# Editing a nanobody against a Sphingomonas MarR-type protein

The target is an HTH marR-type domain-containing protein from Sphingomonas.

Target sequence: MTDEKRQAQDDRDRVIGVRNLIIEVFAANGNLIETGNRLTQPLGITSALWQVLGALGFAEEPLSVPQIARRMGLTRQSVQRNVDLLVERGLVTREPNPRHRRSALMSLTADGRKTLERVDNRHHPLSARIAAAIGDERVADALHVLRQLNAILEETSASADE

Starting nanobody: QVQLVETGGGLVQAGGSLRLSCAASGSTYILNTMGWFRQAPGKEREFVATINLRSGRTYYADSVKGRFTISRDNGKNMVYLQMHSLKPEDTAIYYCAAAQYNAGDRADWYSYWGQGTQVTVSS

The predicted pose of the binder on its target:
């Protein structure tokens, strides 16, 4: 096999590897949503509500509904319903958006932050089992890989939006 | 299990400088925010500075803005507080704190705390 044929084969194999990773992320997302719903049911928090709380917990600034939807891979309609429920429960607060009068900005209340921590604690025994099975180094590497993937995808979206 | 250890405290004359260091150890990849708080005797703990470990964005209390600089070295899991133009009112125990989420100036949103290091500024 020539060097050019070997390089072409390696390029195809790398593309297949990335596609396999993406499919596995979709499968993991489905499993995490189902598991999250089960673990947080006693708190009255679904995985979708948890994802909204988490997005706001990591955010450096208040977020609009479209921003939350993009970050969590949820529809705007689903995020709007979940935000309305969280505001009604006193876990999220709305503020005017100085850049867009019809699009409010959301942030966590103190009770919202405490609730996010309680939901995390419900997942703690399972997270501990996962950490023991996989190992801290591999968890850290996987987190880094997923963050790099998100950064590449966000850069592509930002270019398209300009 | 995240642990935070502060160093660099001490006695300094008014107008002087100090650099505090905070070494994070353990599962440090879980940290998103680190910051500095201080507490003088008989006073409430007050916010000093915070840094987001992913973006590098910083935020300061008004009382220290322009005099203090928070910075990070993610490769060494270190956060620093460079203090210039120190005043007697800067005298306090300085605490390093860290959080899984963004926490800003809200002390109760930080889950990990160092033991503190004393800074004393004499007139």
């Amino acid at each position: 096999m020539t060097d050019e044929k070997r390089q072409a084969q390696d390029d195809r194999d790398r593309v297949i590897g990335v596609r396999n990773l993406i499919i596995e992320v979709f499968a993991a997302n489905g499993n995490l949503i189902e598991t999250g719903n089960r673990l947080t049911q006693p708190l009255g928090i679904t995985s979708a509500l948890w994802q909204v709380l988490g997005a706001l917990g990591f955010a450096e600034e208040p977020l609009s509904v479209p921003q939350i939807a993009r970050r969590m891979g949820l529809t705007r309609q689903s995020v709007q319903r979940n935000v309305d429920l969280l505001v009604e429960r006193g876990l999220v607060t709305r503020e005017p958006n100085p850049r867009h009068r019809r699009s409010a900005l959301m942030s966590l209340t103190a009770d919202g932050r405490k609730t996010l921590e309680r939901v995390d604690n419900r997942h703690h025994p399972l997270s501990a089992r996962i950490a023991a099975a996989i190992g801290d180094e591999r968890v850290a590497d996987a987190l880094h890989v997923l963050r790099q993937l998100n950064a590449i995808l966000e850069e592509t979206s930002a270019s398209a939006d300009e | 299990q995240v642990q935070l250890v502060e160093t660099g405290g001490g006695l300094v004359q008014a107008g002087g400088s100090l650099r505090l260091s905070c070494a994070a150890s353990g599962s440090t990849y879980i940290l998103n925010t680190m910051g500095w708080f201080r507490q003088a005797p008989g006073k409430e703990r007050e916010f000093v500075a915070t840094i987001n470990l992913r973006s590098g964005r910083t935020y300061y209390a008004d009382s220290v803005k322009g005099r203090f600089t928070i910075s990070r070295d993610n490769g060494k899991n270190m956060v620093y507080l460079q203090m210039h133009s120190l005043k007697p009112e800067d005298t306090a125990i300085y605490y390093c704190a860290a959080a899984q989420y963004n926490a800003g100036d809200r002390a109760d949103w930080y889950s990990y705390w160092g033991q503190g290091t004393q800074v004393t500024v004499s007139s």

All structures here, and every gain, loss or lack of change in binding, are computed rather than measured. Numbering is sequential along each chain, not by an antibody scheme.

In the starting binder, CDR3 rests Tyr101 against target Gly57, Phe58, Arg113 and Leu116, with a hydrogen bond to target Asp120. Binder Asn102 pairs its backbone with that of target Gly57. In CDR2, Arg57 forms a salt bridge with target Glu60, while in CDR1, Asn32 touches target Phe58.

## Step 1: Position 29

Threonine in place of Tyr29, in CDR1, is predicted to impair binding greatly. The tyrosine lies against target Val139 and Ala140, and the variant has no reliable pose. Threonine may be too short to cover this hydrophobic patch. Tyrosine stays.

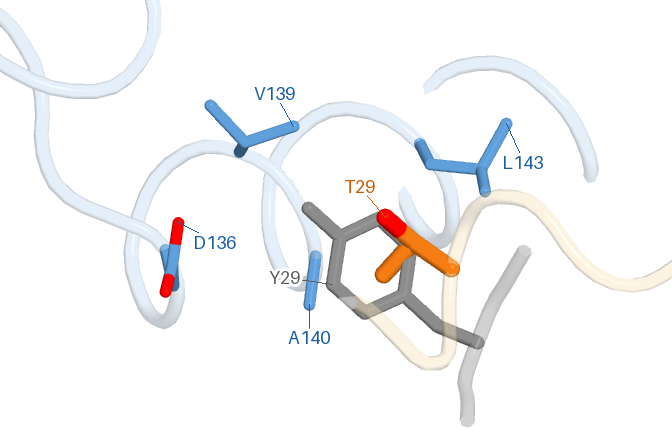
Threonine (orange) in place of Tyr29 (gray), with target Asp136, Val139, Ala140 and Leu143 (blue). Throughout, dashed lines are the polar contacts of just the one model drawn; the text counts only contacts that most of the models share.

## Step 2: Position 109

With aspartate in place of Trp109, in CDR3, the design is a poorer predicted binder. Aspartate forms a salt bridge with target Arg113, but the backbone hydrogen bond to that residue disappears. A charge pair apparently cannot replace that bond and the broad ring, so the edit is dropped.

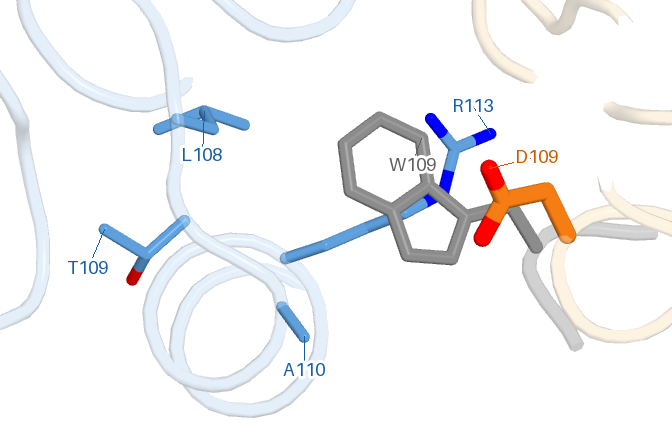
Aspartate in place of Trp109, near target Ala110 and Arg113.

## Step 3: Position 54

Glutamate in place of Arg54, in CDR2, is predicted to improve binding. The arginine presses against target Arg147, putting two positive charges together. Glutamate only grazes that residue, so the gain probably reflects relief of repulsion. This becomes the best design so far.

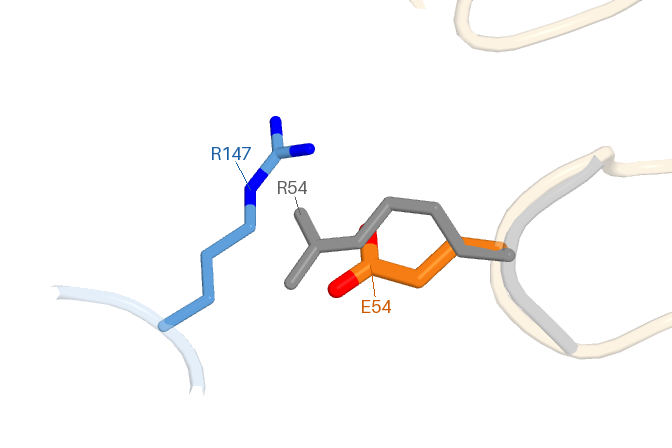
Glutamate in place of Arg54, beside target Arg147.

## Step 4: Position 101

For phenylalanine in place of Tyr101, the predicted effect is strongly negative. The ring keeps most of its neighbours but loses contact with target Arg113 and the hydrogen bond to target Asp120. Only a hydroxyl separates these side chains, which suggests that the bond is an important anchor. Tyrosine is retained.

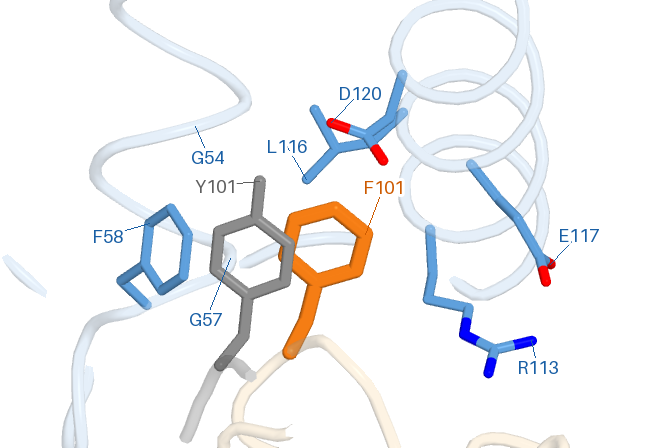
Phenylalanine in place of Tyr101, among target Gly57, Phe58, Arg113, Leu116 and Asp120.

## Step 5: Position 107

Glutamate in place of Ala107, in CDR3, gives a far poorer predicted binder and is set aside. The alanine has no lasting contact with the target, and the variant cannot be placed with confidence. The contacts do not explain this loss.

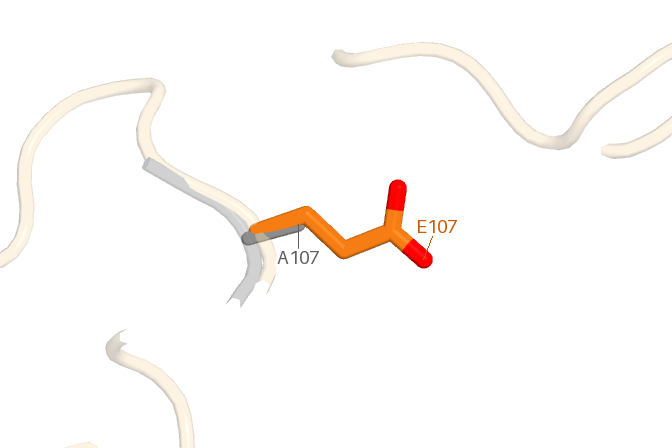
Glutamate in place of Ala107, with no target residue close enough to draw.

## Step 6: Positions 100, 107 and 108

CDR3 receives arginine in place of Gln100 and glutamate in place of both Ala107 and Asp108. Together they are predicted to impair binding. Where glutamine only skims the target, arginine makes a salt bridge with target Glu117 and a hydrogen bond to target Asn121. Neither new glutamate makes steady contact, and CDR1 loses its hold on target Asp136 and Val139. The set includes the edit from step 5, which may mask a useful arginine. None is carried forward.

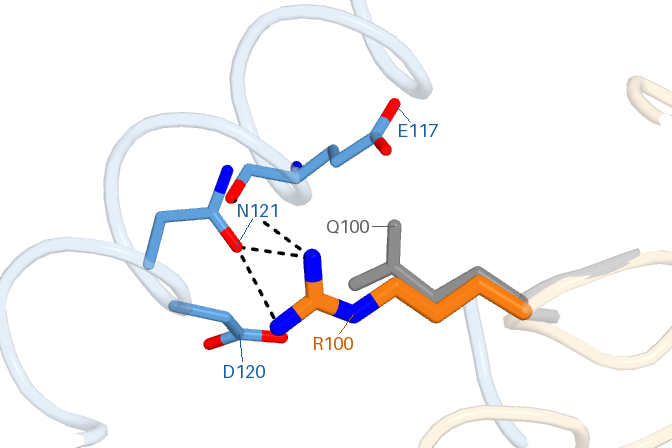
Arginine in place of Gln100, near target Glu117, Asp120 and Asn121, with the old binder laid onto the new pose.

## Step 7: Position 106

Valine in place of Arg106, in CDR3, has a large negative predicted effect. No dependable pose emerges, although the arginine has no steady target partner in this design. The contacts leave the cause open, but a branched hydrophobic residue might alter the loop's shape. Arginine stays.

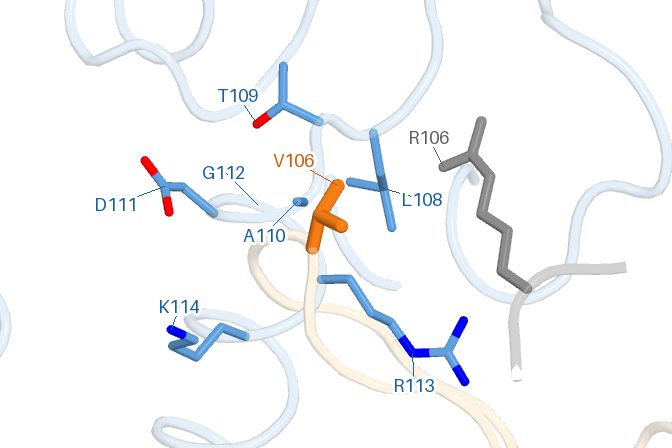
Valine in place of Arg106, laid onto the earlier pose near target Leu108 through Lys114.

## Step 8: Positions 59, 100 and 102

This step combines asparagine in place of Tyr59 in CDR2 with arginine in place of Gln100 and glycine in place of Asn102 in CDR3. The result is a better predicted binder.

Binder Arg100 hydrogen-bonds to target Asn121, while binder Asn59 has no steady contact. Glycine keeps the backbone bond to target Gly57 but gives up contacts with target Ala59, Glu60 and Arg113. The pose shifts: binder Arg106 gains a salt bridge with target Glu95, binder Tyr101 reaches target Glu117, and CDR1 leaves target Asp136 and Val139. Glycine may let the loop settle differently, though no single edit can take the credit. All three enter the best design so far.

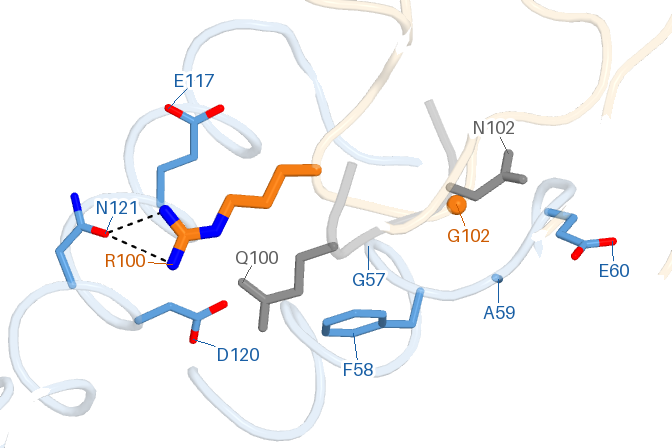
Glycine in place of Asn102 and arginine in place of Gln100, with target Gly57, Glu60, Glu117 and Asn121.

## Step 9: Positions 52, 100 and 101

Leucine in place of Asn52 (CDR2), asparagine in place of Arg100 and phenylalanine in place of Tyr101 are together predicted to impair binding severely. The replaced residues hydrogen-bond to target Glu60, Asn121 and Asp120, respectively. Disturbing these polar links at once plausibly explains why the variant lacks a convincing pose. It is discarded.

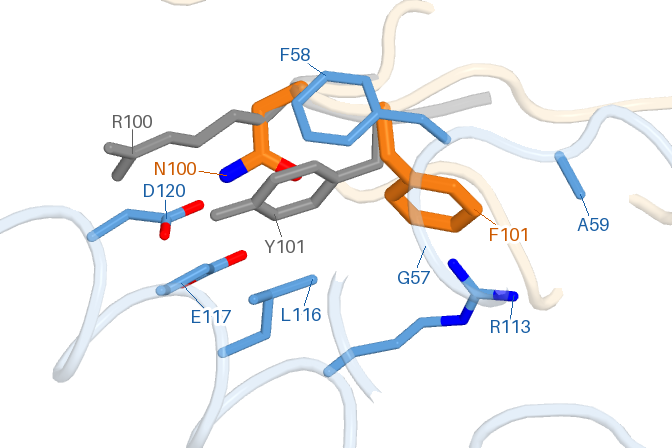
Phenylalanine in place of Tyr101 and asparagine in place of Arg100, laid onto the earlier pose near target Phe58, Glu117 and Asp120.

## Step 10: Positions 32, 101 and 102

With lysine in place of Asn32, tryptophan in place of Tyr101 and serine in place of Gly102, the design is a much poorer predicted binder. The original residues gather around target Gly57 and Phe58, and each replacement is larger. Crowding is possible, but the pose is too uncertain to show it. The edits are dropped.

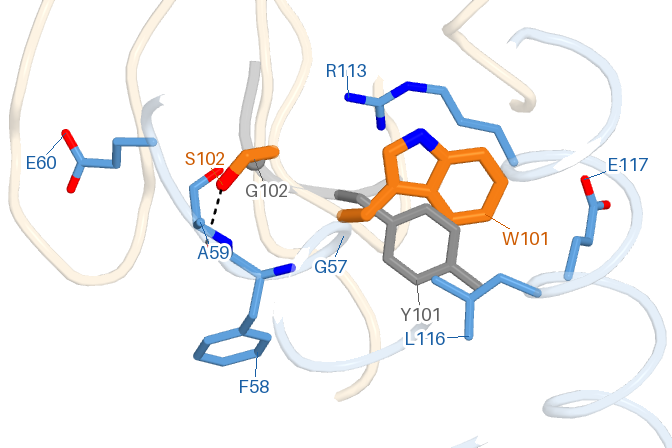
Tryptophan in place of Tyr101 and serine in place of Gly102, near target Gly57, Phe58 and Leu116.

## Step 11: Position 100

The predicted effect of asparagine in place of Arg100, alone, is strongly negative. The hydrogen bond to target Asn121 disappears, leaving only a faint touch on target Phe58. Arginine's reach, and perhaps its charge beside an acidic helix, seem to matter, so it stays.

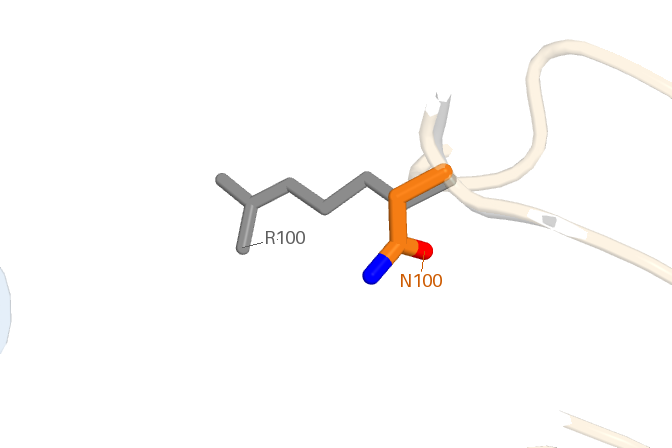
Asparagine in place of Arg100, with the old binder laid onto the new pose and no target residue close enough to draw.

## Step 12: Positions 29, 101 and 106

Arginine in place of both Tyr29 and Tyr101, with lysine in place of Arg106, yields a far poorer predicted binder. The edits remove the rings lying against target His124 and Phe58 and shorten the partner of target Glu95. With no trustworthy pose, their shares of the loss remain unclear. None is kept.

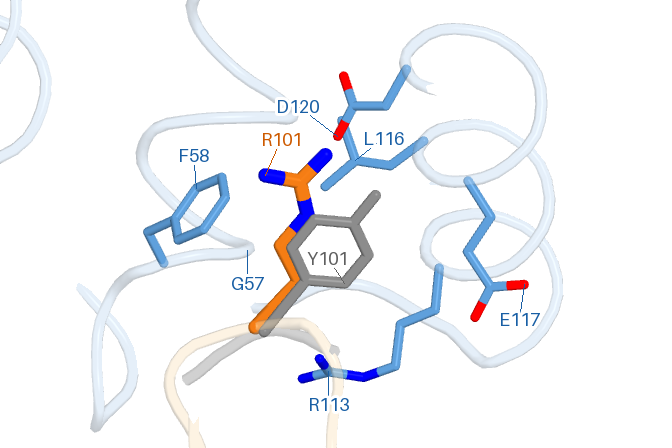
Arginine in place of Tyr101, laid onto the earlier pose among target Phe58, Arg113, Leu116 and Asp120.

## Step 13: Positions 52, 57 and 102

The edits are valine in place of Asn52, tryptophan in place of Arg57 and lysine in place of Gly102. They are predicted to impair binding greatly, and the variant finds no clear placement. Target Glu60 loses two polar partners, and lysine may crowd the backbone pairing with target Gly57. The best design so far is unchanged.

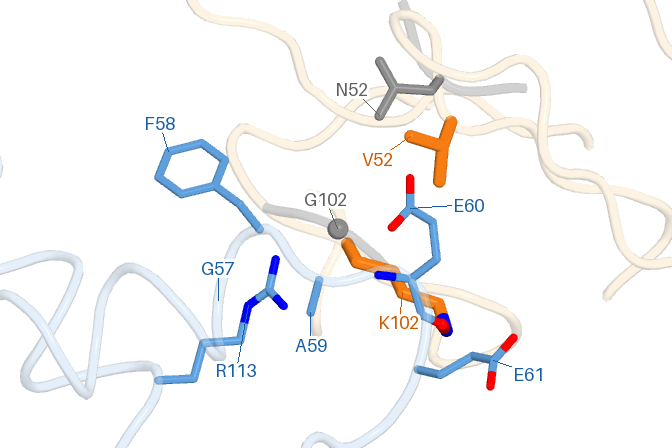
Lysine in place of Gly102 and valine in place of Asn52, near target Gly57, Glu60 and Glu61.

## Step 14: Position 109

Arginine in place of Trp109 makes a much poorer predicted binder. The tryptophan now spans target Glu61, Pro62, Ser107 and Arg113. Arginine keeps only the last contact, where like charges probably repel, and the binder's salt bridges to target Glu60 and Glu95 also vanish. Tryptophan stays.

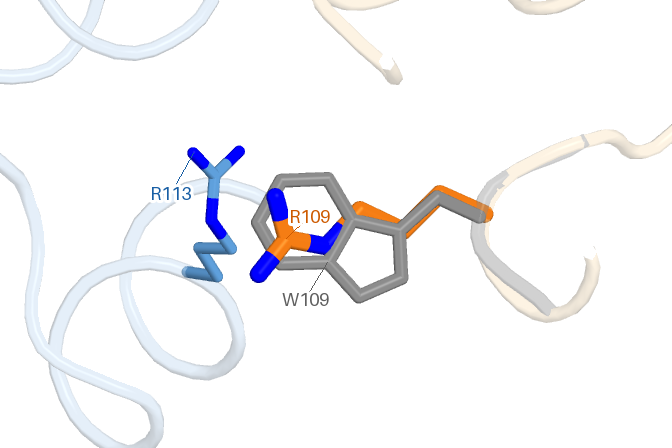
Arginine in place of Trp109, beside target Arg113, with the old binder laid onto the new pose.

## Step 15: Position 104

For lysine in place of Gly104, in CDR3, the predicted effect is positive. Glycine hardly reaches target Glu60, whereas lysine lies along target Glu60 and Glu61 and forms a salt bridge with the latter. A long, positive side chain appears to suit this acidic loop, even though binder Asn52 loses its hydrogen bond there. The edit is kept.

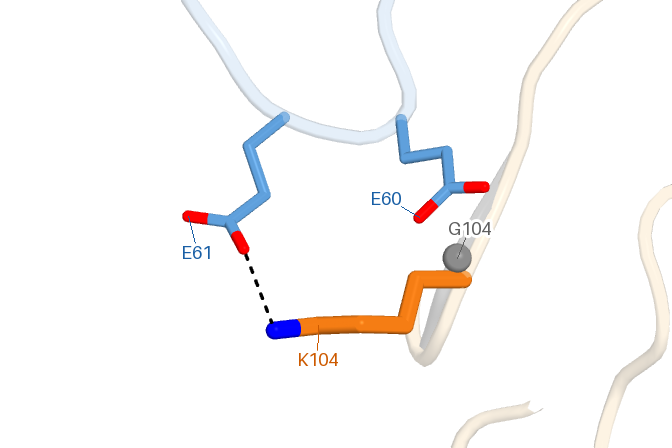
Lysine in place of Gly104, beside target Glu60 and Glu61.

## What the predictions favor

The best design overall carries Glu54, Asn59, Arg100, Gly102 and Lys104. It is a far better predicted binder than the start, with a confidently modelled interface.

Final sequence: QVQLVETGGGLVQAGGSLRLSCAASGSTYILNTMGWFRQAPGKEREFVATINLESGRTNYADSVKGRFTISRDNGKNMVYLQMHSLKPEDTAIYYCAAARYGAKDRADWYSYWGQGTQVTVSS

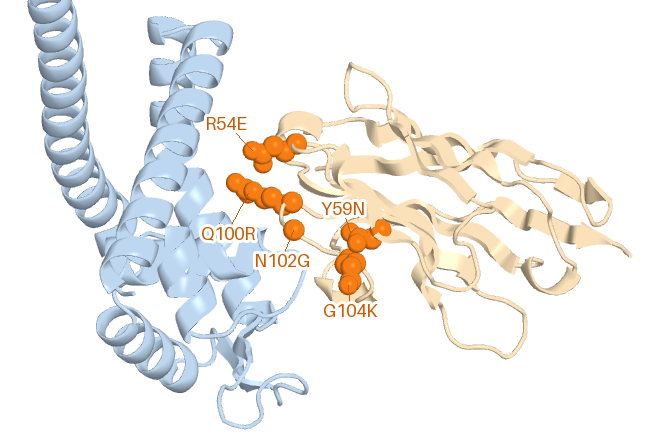
The final complex, with the target pale blue, the binder pale orange and side chains that differ from the start as orange spheres.

The predictions favor an interface centred on CDR3. Binder position 101 calls for tyrosine, with its ring against target Phe58 and Leu116 and a hydrogen bond to target Asp120. Position 109 suits tryptophan's broad surface, and glycine at 102 preserves the backbone bond to target Gly57.

Around this core, the models favor long, positive side chains: binder Arg57, Lys104 and Arg106 pair with target Glu60, Glu61 and Glu95, respectively, and binder Arg100 reaches target Glu117 and Asn121. Binder Asn59 adds a hydrogen bond to target Glu60, and binder Tyr29 rests on target His124.

The predictions disfavor positive charge beside target Arg113 or Arg147. On the binder, they also argue against replacing the aromatic residues at 29, 101 and 109, shortening Arg100 or Arg106, and putting glutamate at 107.